Side-chain edits to a minibinder against a SUKH-4 immunity protein

The binder covers a mixed surface on its target, a SUKH-4 immunity protein from Bacillaceae. A helical patch presents hydrophobic side chains, neighboring loops offer exposed backbone, and several acidic residues lie around them. All structures and binding outcomes here come from computation, and none has been measured.

Target sequence: MEIAKLNLPIDGKHFLLNHQIKENEFECLNIEFYTYSNGFLLDVVEWTKQNDFSLSLLDKEFTEKFLASLEKFKPYLVIGSNMDSGNLITIYQPTGEIYELEHEITERVERYFVNSSIEKMYSCFNYFKKYWVQLIEQQHYKDCDLINTFHDLKNKLVELDNNILINDDNYNRQFWNSLYHGKLNFLLEKSDEK

Starting binder, 83 residues: SELERAREAFRRAIEENFGYSKILVSEGPFRAKMVIHRGKAAVTYKFKGKRYNQLKEFEEVTLEALLEVADAVIDFLEEVEAQ

Predicted structure:
């Protein structure tokens, strides 16, 4: 789909037309972004047809049924993937909101909120990456209060996008809640190693 | 080595998630996703920027059969790296 012709809020469209997120820019967070510098994005249905090798597990009849079940997600345009979950990172055309889509051939398609806009997503990823690099590459996790540091990270993420919800609710499947807890637990385990 | 750590991580992910239809592993420059359905596995993996796809079929989906897939993936990458 041509980005300039999308029915997308103007700020999101402007970001996509003027800013290419580099494929490896957030690799340290296990997030990959796809190029859209040619001015085009694939919807979830077309992306799945072209790129999802798990379709090779299905015969023709089940492939057609699965792709038909994806049609209601056609407003979601693929911009990247979460390498930790295998889920797609998408922009929802009507609102410009960013959603993580779990679209496995064996399960229902589920969506998880990421950010209110691509601009807010980019700001949140840059902010989190800045501190993650310091904690891991410079080994600051050994010398700091991880709980308090992550609490400060949470507060800033919510300030950047007030629709982010990070809490201890086991039913909270938002992207930032999962990433926050996963990264904190990883560092707590790493700091406890002898 | 990177590939030996990847092998250990992939095998561990399989052991810990045996019975699930999706198995994911991330270790250094190695990433893999294995989707298991009706006696087959679709494996997508990436190492040092290169992507690969493999389809595996089984007489029976056992832990040992899936561990063999992980070993075959890593063995293949070792051959690629040796060239």
């Amino acid at each position: 789909m041509e980005i300039a012709k999308l029915n997308l809020p103007i700020d999101g469209k402007h970001f996509l037309l003027n800013h290419q997120i580099k494929e490896n820019e957030f690799e340290c967070l296990n997030i990959e972004f796809y190029t859209y510098s040619n001015g085009f994005l694939l919807d979830v249905v077309e992306w799945t047809k072209q790129n999802d090798f798990s379709l090779s597990l299905l015969d023709k009849e089940f492939t057609e049924k699965f792709l038909a079940s994806l049609e209601k997600f056609k407003p979601y345009l693929v911009i990247g993937s979460n390498m930790d979950s295998g889920n797609l990172i998408t922009i929802y055309q009507p609102t410009g909101e960013i959603y993580e889509l779990e679209h496995e051939i064996t399960e229902r398609v589920e969506r998880y909120f990421v950010n209110s806009s691509i601009e807010k997503m980019y700001s949140c990823f840059n902010y989190f990456k800045k501190y993650w690099v310091q904690l891991i590459e410079q080994q600051h996790y050994k010398d700091c209060d991880l709980i308090n540091t992550f609490h400060d990270l949470k507060n800033k993420l919510v300030e950047l996008d007030n629709n982010i919800l990070i809490n201890d609710d086991n039913y909270n499947r938002q992207f930032w809640n999962s990433l926050y807890h996963g990264k904190l637990n990883f560092l707590l385990e790493k700091s406890d190693e002898k | 080595s990177e590939l030996e750590r990847a092998r250990e991580a992939f095998r561990r992910a399989i052991e810990e998630n045996f019975g699930y239809s999706k198995i994911l592993v991330s270790e250094g420059p190695f990433r893999a996703k294995m989707v298991i359905h009706r006696g087959k596995a679709a494996v997508t993996y990436k190492f040092k920027g290169k992507r690969y796809n493999q389809l595996k079929e089984f007489e029976e989906v056992t832990l040992e059969a899936l561990l063999e897939v992980a070993d075959a993936v890593i063995d293949f990458l070792e051959e690629v790296e040796a060239q």

The binder meets the target through four strands. Its V35, H37, A42, N53 and L55 cover the target patch around F53 and L57, while its K22 and L24 lie against the target loop around S85. Each round edits the best design so far, called the incumbent, and is compared with it.

After L24Y, the binder is predicted to lose affinity relative to the incumbent. Leucine on the first strand rests against target S85 and G86. Tyrosine keeps that contact and adds a hydrogen bond to the S85 backbone, so the contacts alone do not explain the loss. The ring may be too bulky for this spot.

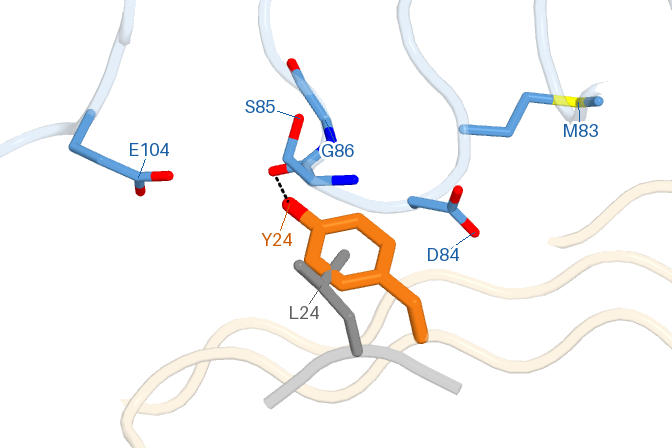
L24Y beside target M83 to G86 and E104, with the old side chain gray, the new one orange and target residues blue. The close-ups each come from a single predicted structure, whose polar contacts are dashed; the text follows the consensus of the predictions, so the two can differ.

Introducing L24S/K46L decreases predicted affinity. Serine only grazes the target loop, and leucine on the third strand gives up the salt bridges from K46 to target E23 and E32. Binder K22 gains a hydrogen bond to target N87, and binder A42 reaches target S54, but these apparently do not compensate. Either edit could be responsible.

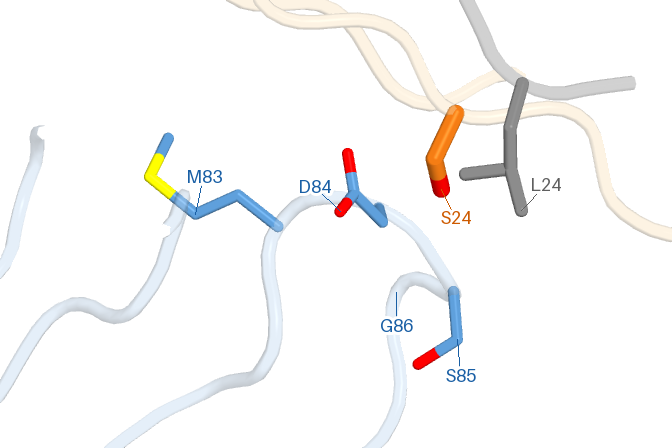
L24S beside target M83, D84, S85 and G86.

The V43D variant is predicted to bind far less strongly than the incumbent. Valine on the third strand has only marginal contact with target F53, and the variant cannot be placed reliably on the target. Aspartate suits strands poorly and adds charge, so it may disturb the binder's own sheet.

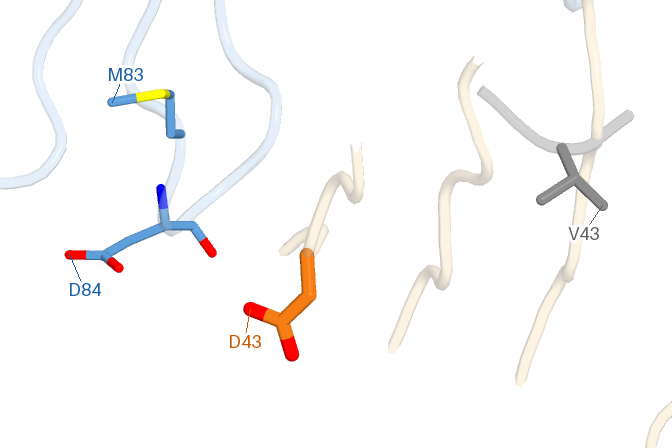
V43D laid onto the incumbent's pose, with target M83 and D84.

V35Y/Q54M registers as a possible loss in predicted affinity. On the second strand, tyrosine retains valine's contacts with target S54 and L57 and adds a hydrogen bond to target E104. Binder position 54, on the fourth strand, just brushes target F53 as either residue. Crowding by the ring is conceivable, but the contacts show no clear cause.

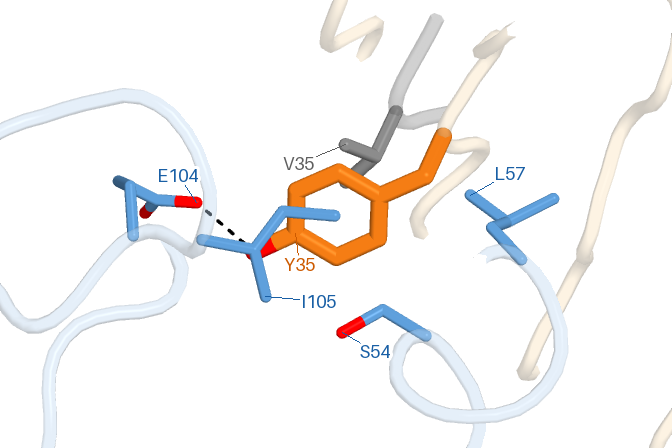
V35Y among target S54, L57, E104 and I105.

With A41P, modelled association is strongly disfavored relative to the incumbent. The alanine lies at the fringe of target L57, and the variant has no dependable bound structure. Proline lacks a backbone hydrogen-bond donor and probably distorts the third strand.

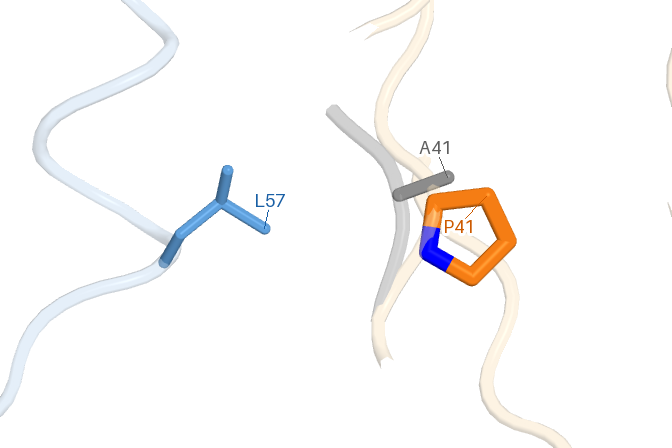
A41P laid onto the incumbent's pose, near target L57.

After L24K/Q54R, predicted affinity falls sharply. Positive charges replace the leucine against target S85 and G86 and the glutamine near target F53. The variant's placement is too uncertain to give new contacts, and the two effects cannot be separated.

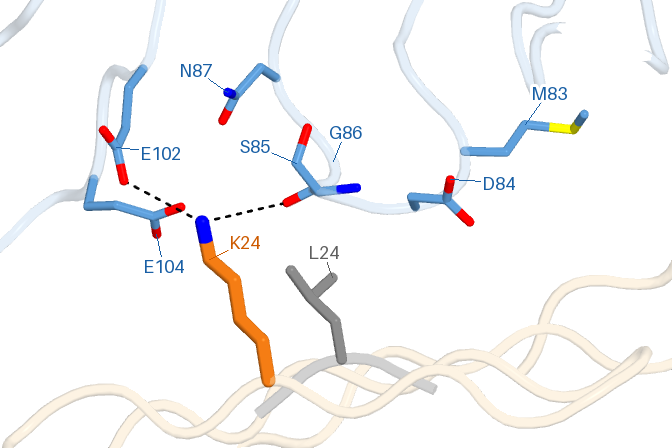
L24K with target M83 to N87, E102 and E104.

Introducing K40Y greatly decreases predicted affinity. The lysine, on the third strand, only skims target L57, yet its replacement leaves the binding mode unresolved. So light a contact does not account for so large a loss.

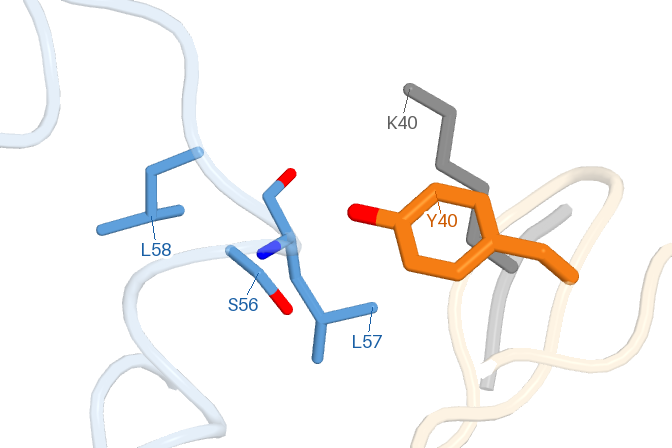
K40Y laid onto the incumbent's pose, near target S56, L57 and L58.

The A42F variant is also expected to bind far less strongly. Alanine sits directly against target F53 and L57, whereas phenylalanine yields no trustworthy complex. The likely reason is space: a methyl group fits where the surfaces meet closely, and a ring would push them apart.

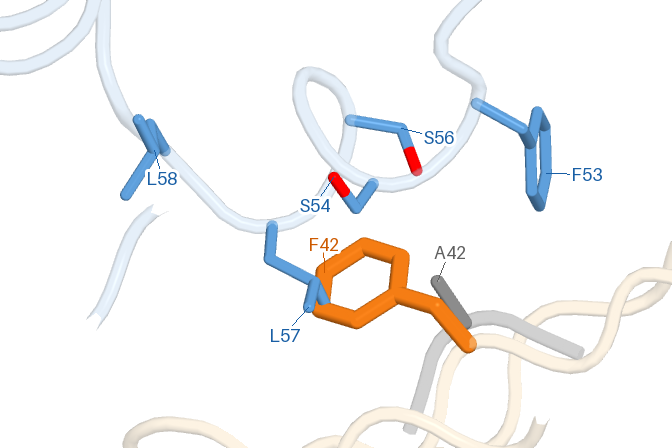
A42F laid onto the incumbent's pose, against target F53, S54, S56, L57 and L58.

S26I/R31N registers as a large loss in predicted affinity. Serine on the first strand lies loosely near target N30 and D84, while arginine on the second hydrogen-bonds to target N30 and leans on M83. No reliable arrangement emerges for the variant, and neither edit can be singled out.

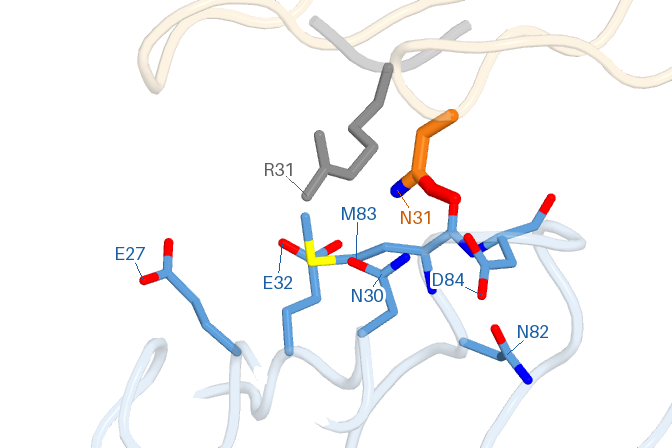
R31N near target E27, N30, E32 and N82 to D84.

With R31H, modelled association is favored over the incumbent. Histidine keeps the contact with target M83 and trades the hydrogen bond to target N30 for one to E27. A compact ring may hold both partners at less cost in flexibility than arginine. R31H is carried forward.

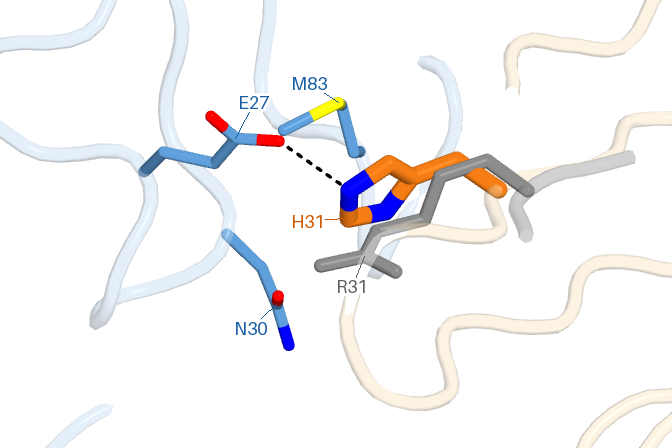
R31H beside target E27, N30 and M83.

After L24K/R38N, predicted affinity drops far below the incumbent's. Lysine hydrogen-bonds to the target S85 backbone but loses G86, and asparagine loses the loop arginine's faint contact with target F62. Binder K22 forfeits its own bond to S85 while gaining a salt bridge to target E102. Binder S26 and A42 also pick up target D84 and S54, respectively. Both variants containing L24K fare badly, which suggests, without isolating it, that this lysine is a poor fit.

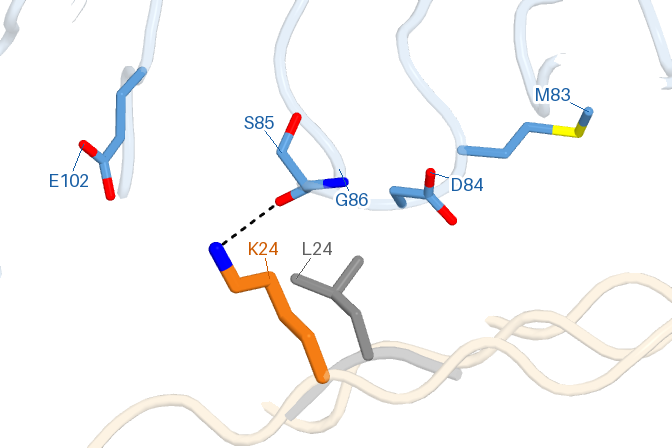
L24K beside target M83 to G86 and E102.

Introducing R38L leaves predicted affinity about unchanged. Leucine also loses the light contact with target F62, which therefore seems dispensable. That adds to the suspicion on L24K in the preceding round. The incumbent stays.

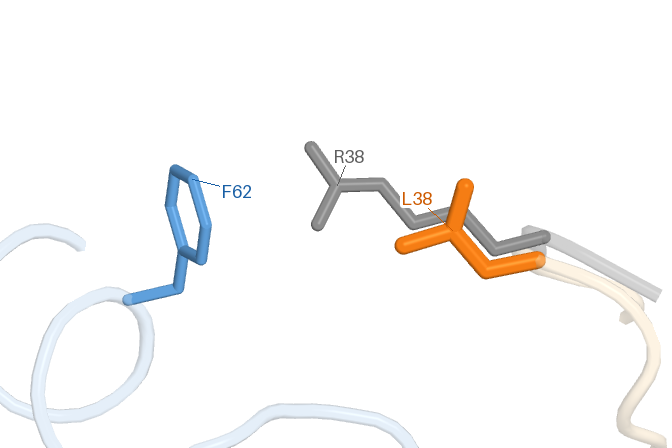
R38L near target F62.

The R51K variant is predicted to bind about as strongly as the incumbent. Arginine on the fourth strand forms salt bridges with target E23 and E32, and lysine keeps only the latter. Positive charge near E32 may be sufficient here. The edit is not retained.

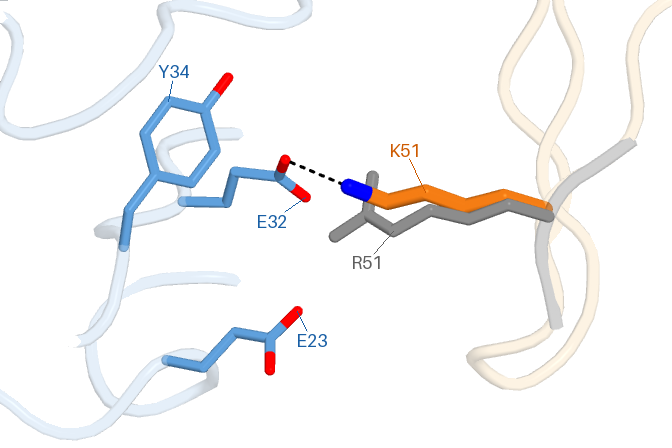
R51K near target E23, E32 and Y34.

K33F registers as a possible loss in predicted affinity. Lysine on the second strand lies loosely by target G86 and E104, while phenylalanine makes no lasting contact. Removing a positive charge near that glutamate plausibly costs some attraction.

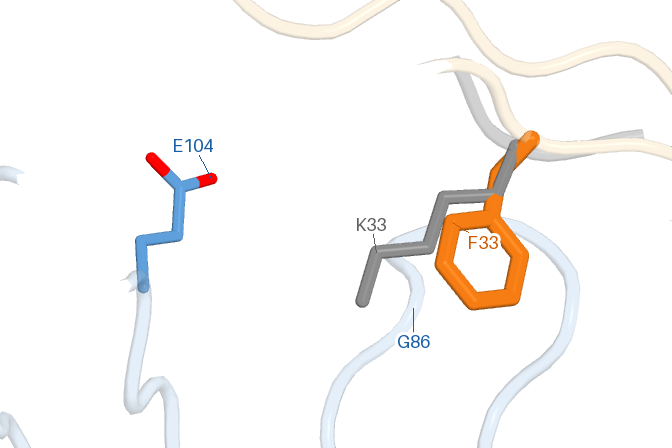
K33F near target G86 and E104.

With L24V, modelled association is favored over the incumbent. Valine rests on target D84 and S85 instead of S85 and G86, and binder K33 gains a hydrogen bond to the G86 backbone. A short, branched side chain suits a strand and may leave room for that lysine, while keeping contact that serine largely loses. L24V is carried forward.

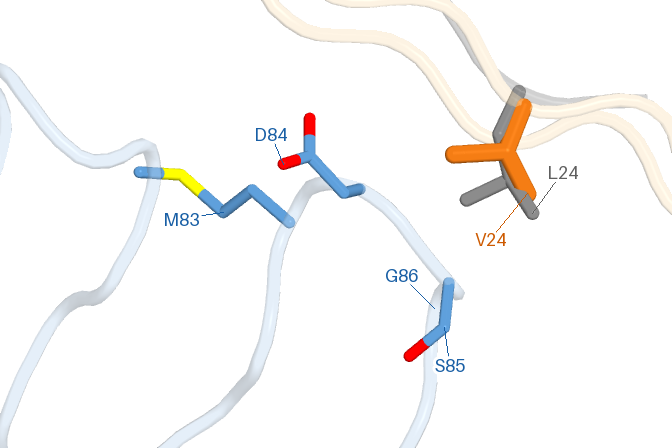
L24V against target M83, D84, S85 and G86.

After P29L/Q54M, the binder shows a predicted gain in affinity. The loop proline makes no persistent contact, whereas leucine lies against target E27, and binder K40 now settles on target L57. Methionine remains at the margin of target F53. The new contact points toward P29L, but neither edit is tested alone. Both are kept.

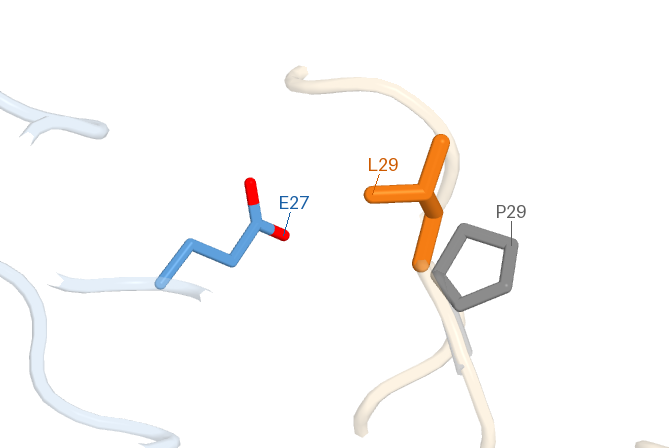
P29L beside target E27.

The best design overall carries L24V/P29L/R31H/Q54M. It is predicted to bind far better than the start, and its interface is modelled with confidence.

Final binder: SELERAREAFRRAIEENFGYSKIVVSEGLFHAKMVIHRGKAAVTYKFKGKRYNMLKEFEEVTLEALLEVADAVIDFLEEVEAQ

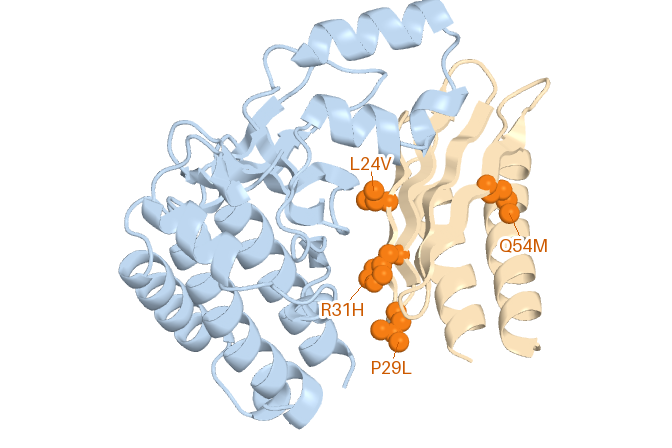
The final complex, with the target pale blue, the binder pale orange and side chains that differ from the start as orange spheres.

The predictions favor close, compact packing over target F53 and L57. Binder V35, H37, A42, N53 and L55 carry this patch, with position 42 best kept small. At the target's S85 loop, they favor valine at binder position 24, alongside K22 and K33, which bond to the loop backbone and pair with target E104. Near target E27 and M83, they favor histidine at binder position 31, probably helped by leucine at 29. Binder K46 and R51 supply positive charge to target E32, and lysine serves about equally at 51.

The predictions disfavor aromatic rings at binder positions 24, 33, 40 and 42, and possibly 35, as well as proline at 41, aspartate at 43 and probably lysine at 24. An added hydrogen bond does not by itself signal a predicted gain, and strand residues with little target contact can still be costly to change.